Biochemist: Which surface does this antibody Fv cover on its target, the ribosomal-processing cysteine protease Prp from Fusibacter?

Structural biologist: A helix, the neighboring strands and the loop between them. All structures and outcomes here are computed, and none is measured.

Biochemist: The target sequence is MIKVIFATARNHFSGIKVTGHAYSDEPGRDLVCAAVSTLSQTLLNAIEVVGKIPEEEMLCQVEKGYLKFSIDSKWQSDSLDLVFKTILIGIEGIERTYPEYVKHIIKEVHEDVENF

The starting binder is VH: EVQLQQSGPELVQPGASVKISCKTSGYTPNSDYIHWVKQSHGKSLEWIGGIDGDDNDISYKQSFKDKATLTVDKSSSTAYMELNSLTSEDSAVYYCATYNYDYWGQGTLVTVSA VL: DILLTQSPAILSVSPGERVSFSCRASQSVVIFLHWFQQRINGSPRLLIEYAKYLQSGIPSRFSGSGSGTDFTLTINSVESEDIADYYCQQRLSEPWTFGSGTKLEIK

Modelled complex:
Amino acid sequence: MIKVIFATARNHFSGIKVTGHAYSDEPGRDLVCAAVSTLSQTLLNAIEVVGKIPEEEMLCQVEKGYLKFSIDSKWQSDSLDLVFKTILIGIEGIERTYPEYVKHIIKEVHEDVENF
Amino acid sequence: EVQLQQSGPELVQPGASVKISCKTSGYTPNSDYIHWVKQSHGKSLEWIGGIDGDDNDISYKQSFKDKATLTVDKSSSTAYMELNSLTSEDSAVYYCATYNYDYWGQGTLVTVSA
Amino acid sequence: DILLTQSPAILSVSPGERVSFSCRASQSVVIFLHWFQQRINGSPRLLIEYAKYLQSGIPSRFSGSGSGTDFTLTINSVESEDIADYYCQQRLSEPWTFGSGTKLEIK
Repeated sequence: MIKVIFATARNHFSGIKVTGHAYSDEPGRDLVCAAVSTLSQTLLNAIEVVGKIPEEEMLCQVEKGYLKFSIDSKWQSDSLDLVFKTILIGIEGIERTYPEYVKHIIKEVHEDVENF
Repeated sequence: EVQLQQSGPELVQPGASVKISCKTSGYTPNSDYIHWVKQSHGKSLEWIGGIDGDDNDISYKQSFKDKATLTVDKSSSTAYMELNSLTSEDSAVYYCATYNYDYWGQGTLVTVSA
Repeated sequence: DILLTQSPAILSVSPGERVSFSCRASQSVVIFLHWFQQRINGSPRLLIEYAKYLQSGIPSRFSGSGSGTDFTLTINSVESEDIADYYCQQRLSEPWTFGSGTKLEIK
């Protein structure tokens, strides 16, 4: 099961975490992993471009089967929310088609936007 | 098919605690995630929180963070909600539901007597 | 919190009539709006996911439409078994919220 967490803080999106996409050889999982990876990478690239966020302030952790990204509250905006919502629509579409392989959670973070 | 069986009705005194169970039988994708929902008499539904039985990740509505405690016993496929420091405002029917809300328990009536 | 306003509070119609339920969100929920039926003494029953996708086993007389802030559930020919309360729910932003409901009565 790939788990995709979208974080929110102060009524704006603040990050994404993707876990679990390296643990199965089941048929169709490779396609779902590729689709989720494409959407998550698109999200990171689009946030950097749309937000004009310095590369060093893109708080990203990438390991095998793990991606976590967050932005400081000073970068949050309605424009970035639109980017997050667009990717969320894509993730939901994959989940609706492949419910055994993907689930998403939208989680409010109350303190440090990196703690989710 | 998936079924969620909740524990029976509770009549309790103010200040007490109650622990409601929700046992899942059958399987569907995401059946290990359980939402808890409150419905006061004649009123709408209110989300309390949810728990992912796969990794014990928990989300609470802020107003319930100090009222409710969600747990899961994966070996018995049973989720639990404990409500503490009960008042008359906690009298309601409490439901459990699966991740997509496509399966619901029958509800557990909690009555807090004055 | 995203407020969902349902109107009217009560719909009273004759069998065979077309009826529409309104749900308005205080801010855009995109397509993350779902509809539930609750009969007297029953648990909620999911009718429609993501504004328009009819759940398996739900009669085709039910349909949903809308996006953003304005959503509609429609029953194109009401039957006596449709007597129930109807709720909308948003799942875009925690906490997940439900509307106040619309009661359907049959004359």

Structural biologist: Numbering is sequential along each chain. H: and L: mark heavy and light chain residues, and target residues have no prefix. Each candidate is compared with the template, the best design so far.

Biochemist: Does L:I31L + L:Y53L make a better or a worse binder?

Structural biologist: A far worse one, by prediction. In the template, L:Ile31 grazes Glu92 and L:Tyr53 lies against Arg96. The candidate has no reliable pose, so losing the ring beside arginine is only a possible cause.

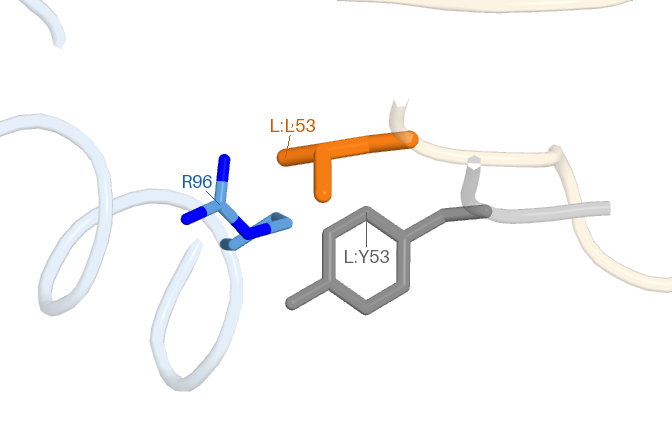
L:Y53L near Arg96, with the old side chain gray, the new one orange and the target blue. Each close-up shows one of several predicted models, with close polar atoms joined by dashes; only those that persist from model to model count as bonds in the text.

Biochemist: Does H:Y33K + L:Y53D reduce affinity?

Structural biologist: Yes, the predicted drop is large, and again the pose is uncertain. Both rings go, from against Ile105 and Arg96. Lysine at H:33 may be unwelcome so near the target's own Lys3 and Lys103.

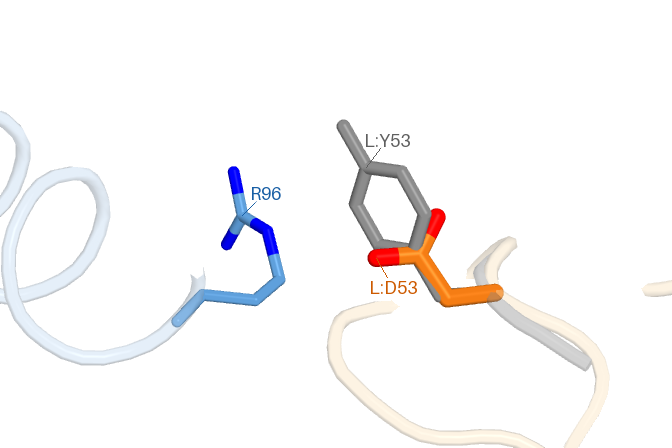
L:Y53D near Arg96, with the candidate laid onto the template's pose.

Biochemist: Is L:Y53F + L:L92F stronger than the template?

Structural biologist: No, it is predicted to be far weaker. L:53 loses its hydroxyl beside Arg96, while L:Leu92, which only brushes Lys85, Leu88 and Ile106, grows bulkier. With no dependable pose, neither mutation can be singled out.

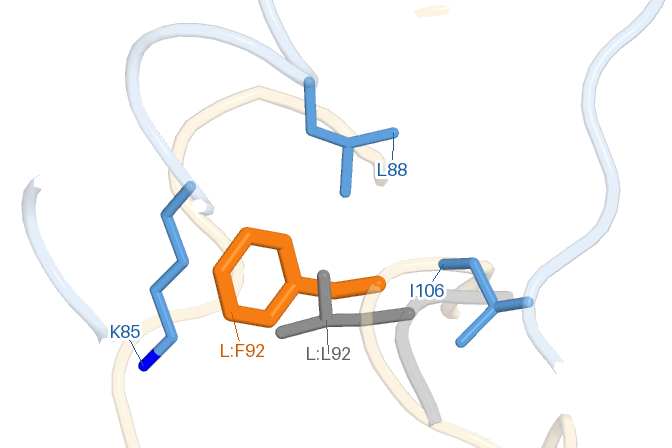
L:L92F beside Lys85, Leu88 and Ile106.

Biochemist: Is H:I58T better or worse?

Structural biologist: Neither; it is predicted to be comparable. H:Ile58 hardly reaches Lys107. Threonine makes a backbone hydrogen bond to it, but H:Asn30 loses contact with Lys103. The starting design remains the template.

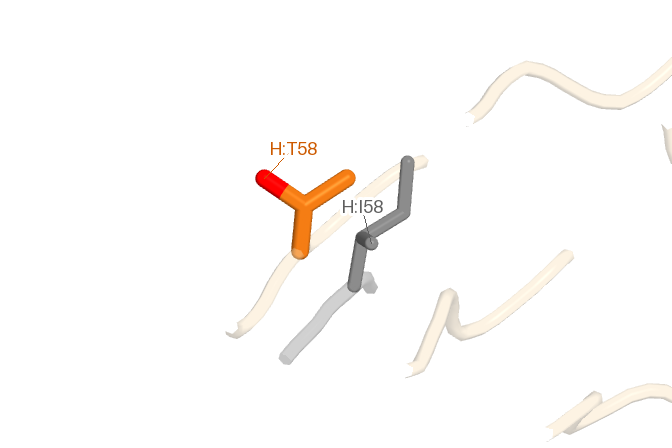
H:I58T, with no target residue close enough to draw.

Biochemist: Does H:Y33W + L:Y50S lower affinity?

Structural biologist: No, it raises predicted affinity, and this becomes the template. Tryptophan keeps the H:33 contact with Ile105 and offers a broader ring. L:Tyr50 rests against Glu92, whereas serine hydrogen-bonds to it, a natural role for a small hydroxyl beside a carboxylate. Either mutation could be responsible.

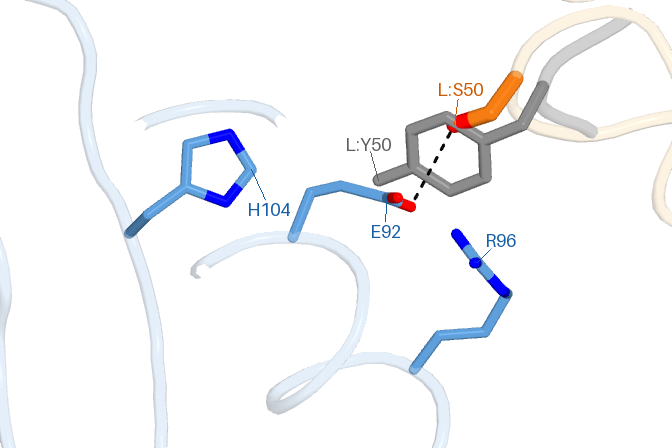
L:Y50S with Glu92, Arg96 and His104.

Biochemist: Does L:P95V bind more strongly than that template?

Structural biologist: Yes, more strongly in the prediction, so it is carried forward. L:Pro95 skims Glu108, and valine has no lasting target contact. Next door, L:Glu94 takes over from L:Trp96 against Ile106. Removing proline may let CDR-L3 settle differently.

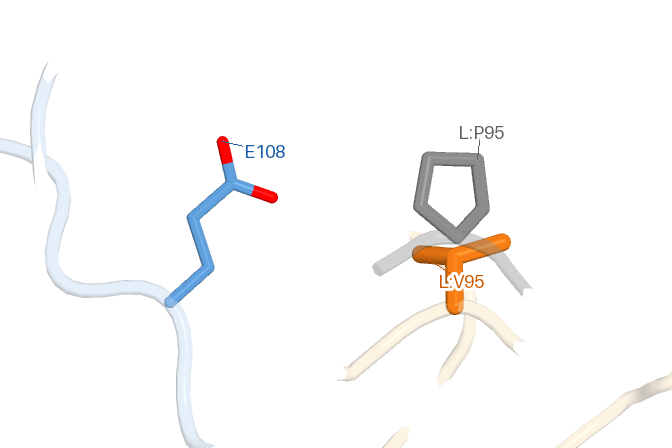
L:P95V near Glu108.

Biochemist: Is H:N30Q + H:W33K an improvement or a setback?

Structural biologist: A large predicted setback, with no trustworthy pose. In the template, H:Asn30 touches Lys103, and H:Trp33 spans Lys3, Lys103 and Ile105. Both candidates with lysine at H:33 fare badly, consistent with charge repulsion, though each carries another mutation.

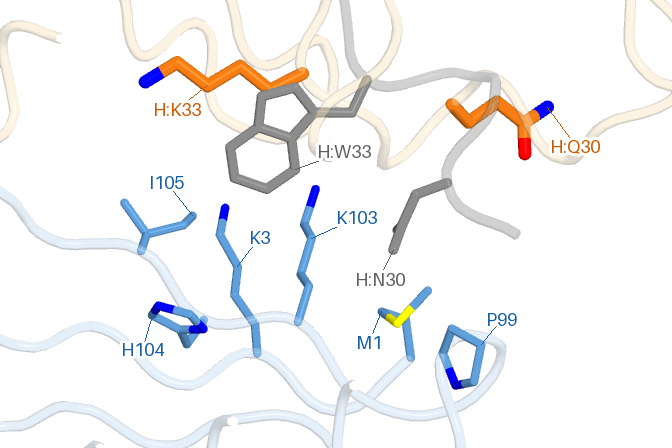
H:W33K and H:N30Q near Lys3, Pro99, Lys103 and Ile105.

Biochemist: Does L:S28V + L:L92S cost affinity?

Structural biologist: Yes, a great deal, as modelled. Valine loses the faint contact of L:Ser28 with Lys85. L:Leu92 grazes Phe13, Lys85, Leu88 and Ile106, but serine only brushes Glu92 and Ile106, and H:Pro29 leaves Pro99. Serine is probably too small and polar for that largely hydrophobic patch.

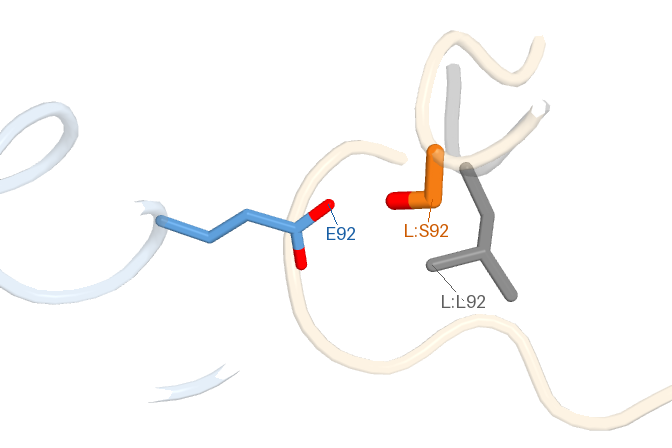
L:L92S near Glu92, with the old binder laid onto the new pose.

Biochemist: Is H:D54V + L:F32I stronger than the template?

Structural biologist: No, it is expected to be weaker. Valine gives up the salt bridge from H:Asp54 to Lys103. L:Phe32 covers Leu88, Ile89 and Glu92, while isoleucine keeps only Glu92. New contacts elsewhere, including L:Ile31 on Ile89, apparently fail to compensate.

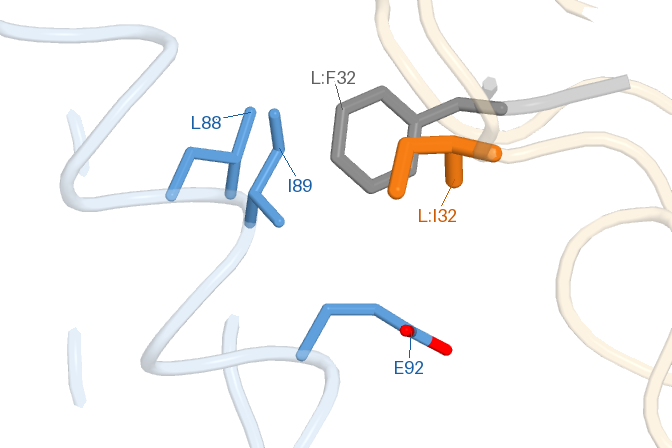
L:F32I with Leu88, Ile89 and Glu92.

Biochemist: Does L:L92F + L:W96Q give a better or a worse binder?

Structural biologist: A far better one, by prediction, and it becomes the template. L:Phe92 sits against Phe13 and Leu88, which leucine only grazes, so the ring plausibly fills that patch. Neither residue at L:96 holds a steady target contact. H:Asn30 gains a hydrogen bond to Lys103 and L:Glu94 a salt bridge to Lys107, although L:Phe32 loses Ile89.

The earlier candidate with L:L92F has a different partner mutation and template, so context seems to matter, and phenylalanine cannot take sole credit.

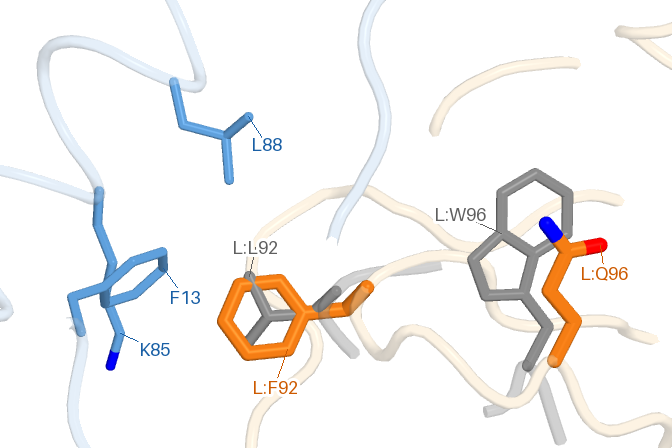
L:L92F and L:W96Q, with Phe13, Lys85 and Leu88.

Biochemist: Does H:N30I + L:Y53D weaken binding?

Structural biologist: Yes, predicted affinity falls. Isoleucine cannot make the H:Asn30 hydrogen bond to Lys103, and H:Pro29 slips off Pro99. L:Tyr53 both hydrogen-bonds to Arg96 and lies along it, while aspartate forms a salt bridge instead. That charge pair may not replace the ring's broad contact.

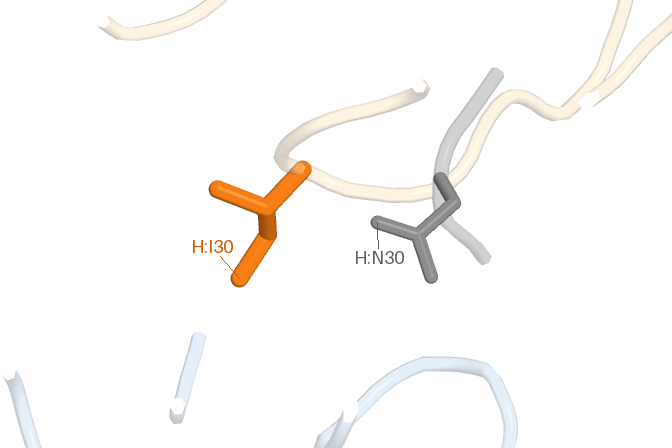
H:N30I, with the old binder laid onto the new pose and no target residue near enough to draw.

Biochemist: Is H:D54N + L:F32H the stronger binder?

Structural biologist: No, it is computed to be much weaker. Neutral asparagine trades the Lys103 salt bridge for a glancing contact. Histidine keeps the L:32 contacts with Leu88 and Glu92 and adds a hydrogen bond to Glu92, but L:Ser50 loses its own, as does H:Asn30 with Lys103. Both losing candidates mutated at H:54 lack its charge, which suggests it matters, though both also change L:32.

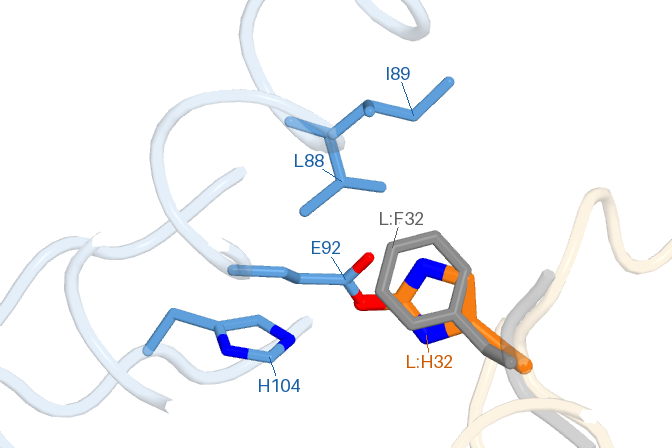
L:F32H with Leu88, Ile89, Glu92 and His104.

Biochemist: Is L:F32L + L:S93D better or worse?

Structural biologist: Worse, in the prediction. Leucine meets Leu88 and Glu92 just as phenylalanine does, and aspartate at L:93 brushes Ile106 just as serine does. The contacts do not explain the loss.

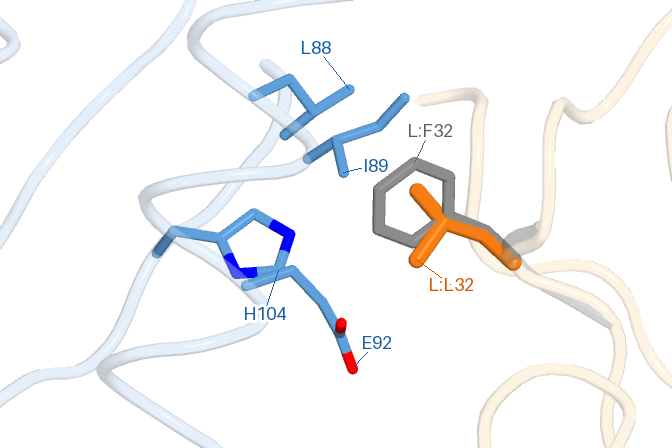
L:F32L with Leu88, Ile89, Glu92 and His104.

Biochemist: Does H:Y99L + L:F92H reduce affinity?

Structural biologist: Yes, sharply, as predicted. H:Tyr99 lies against Glu95 and Lys103 and hydrogen-bonds to Glu95 and the His104 backbone. Leucine, with no polar group, keeps only Lys103. The more polar histidine at L:92 merely grazes Phe13, Leu88 and Ile106. H:Asn30, H:Trp33 and H:Ile58 also lose contacts, so the damage appears widespread.

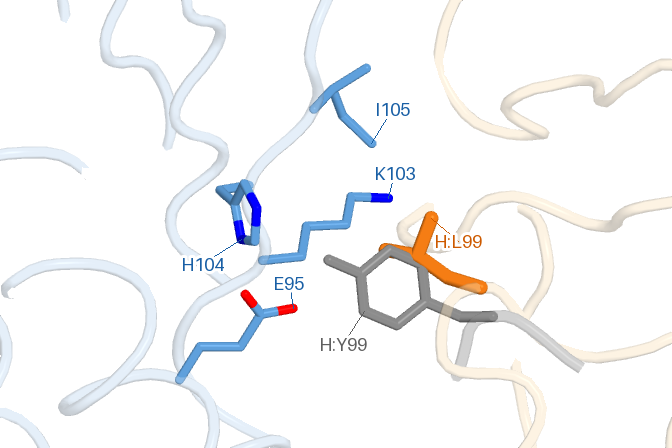
H:Y99L with Glu95, Lys103, His104 and Ile105.

Biochemist: Is H:P29Y + H:N30T stronger than the template?

Structural biologist: No, it is predicted to be equivalent, and the template stays. Tyrosine rests on Pro99 and Glu100 as proline does. Both H:30 and H:Trp33 lose Lys103, which suggests the H:Asn30 hydrogen bond is dispensable, unless the tyrosine compensates.

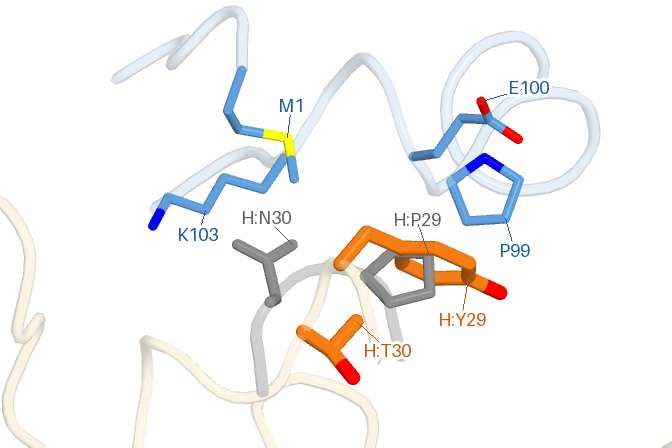
H:P29Y and H:N30T near Met1, Pro99, Glu100 and Lys103.

Biochemist: Does H:D52L + H:S59I help or hurt?

Structural biologist: It hurts predicted binding. H:Asp52 forms salt bridges with Lys3 and Lys103, whereas leucine scarcely reaches Lys3. H:Ser59 hydrogen-bonds to Lys107, whereas isoleucine only skims Ile105. H:Asp32 picks up a salt bridge to Lys103, but H:Pro29 leaves the target's loop. Hydrophobic side chains seem poor partners for these lysine amines.

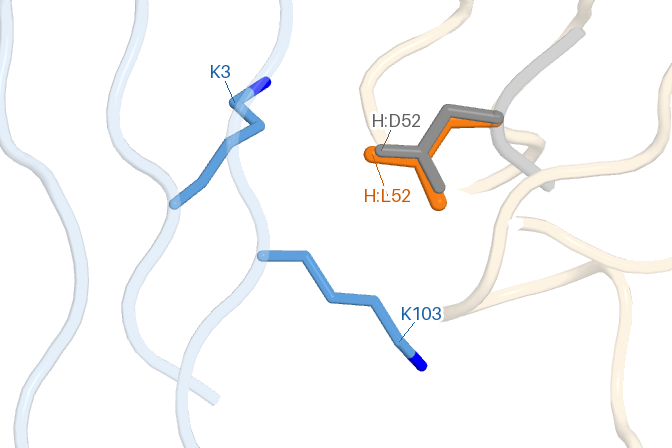
H:D52L with Lys3 and Lys103.

Biochemist: Does L:E94M lower affinity?

Structural biologist: Yes, the computed loss is large, and this mutation stands alone. Methionine lies along Ile106, Lys107 and Glu108, but lacks glutamate's salt bridge to Lys107 and its hydrogen bond to the Glu108 backbone. H:Ile58 and H:Ser59 also lose their hydrogen bonds to Lys107. The carboxylate probably organizes this network, outweighing any repulsion from Glu108.

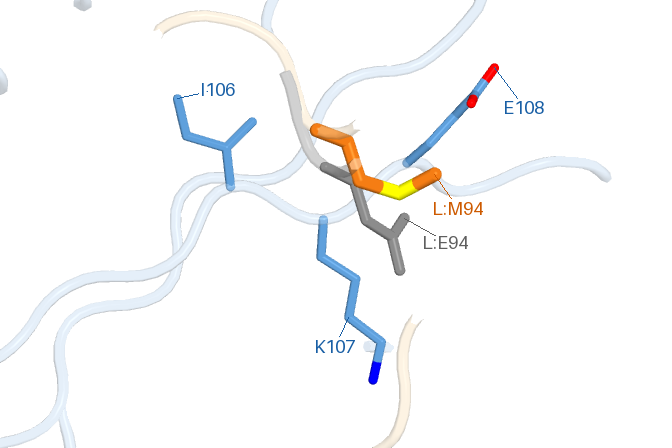
L:E94M with Ile106, Lys107 and Glu108.

Biochemist: Is H:P29Y + H:W33F stronger than the template?

Structural biologist: No, the two are predicted to be comparable. Tyrosine again keeps Pro99 and Glu100. Phenylalanine holds Ile105 but, unlike tryptophan, misses Lys103, and H:Asn30 also lets go of that lysine. A ring on Ile105 may be the main need at H:33.

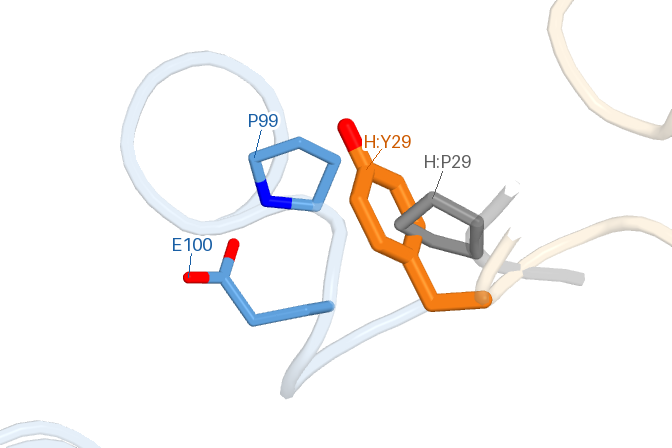
H:P29Y with Pro99 and Glu100.

Biochemist: Which design is best overall?

Structural biologist: The template carrying H:Y33W + L:Y50S + L:L92F + L:P95V + L:W96Q. It is predicted to bind far better than the start, with a confidently modelled interface.

Its sequence is VH: EVQLQQSGPELVQPGASVKISCKTSGYTPNSDWIHWVKQSHGKSLEWIGGIDGDDNDISYKQSFKDKATLTVDKSSSTAYMELNSLTSEDSAVYYCATYNYDYWGQGTLVTVSA VL: DILLTQSPAILSVSPGERVSFSCRASQSVVIFLHWFQQRINGSPRLLIESAKYLQSGIPSRFSGSGSGTDFTLTINSVESEDIADYYCQQRFSEVQTFGSGTKLEIK

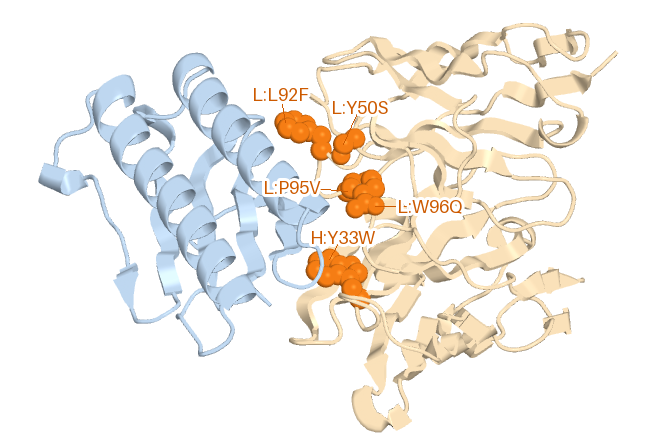
The final complex, with the target pale blue, the binder pale orange and side chains that differ from the start as orange spheres.

Biochemist: What does this target want from a binder?

Structural biologist: On the strands, the predictions favor carboxylates facing the lysines. H:Asp52, H:Asp54, H:Asp55 and H:Asp57 pair with Lys3, Lys103 and Lys107, and L:Glu94 has the clearest individual support. They also favor an aromatic ring at H:33 over Ile105, and H:Tyr99 linking Glu95 to the His104 backbone.

Along the helix, they favor L:Phe92 against Phe13 and Leu88, L:Phe32 against Leu88 and Glu92, a small hydrogen-bond donor at L:50 for Glu92, and L:Tyr53 beside Arg96. Valine is preferred to proline at L:95, while H:29 and H:58 appear tolerant.

They argue against lysine at H:33, neutralizing the carboxylates at H:52, H:54 or L:94, small or polar residues at L:92, and replacing L:Phe32, H:Tyr99 or L:Tyr53. Most of those warnings come from paired mutations, so the blame on any one position remains an inference.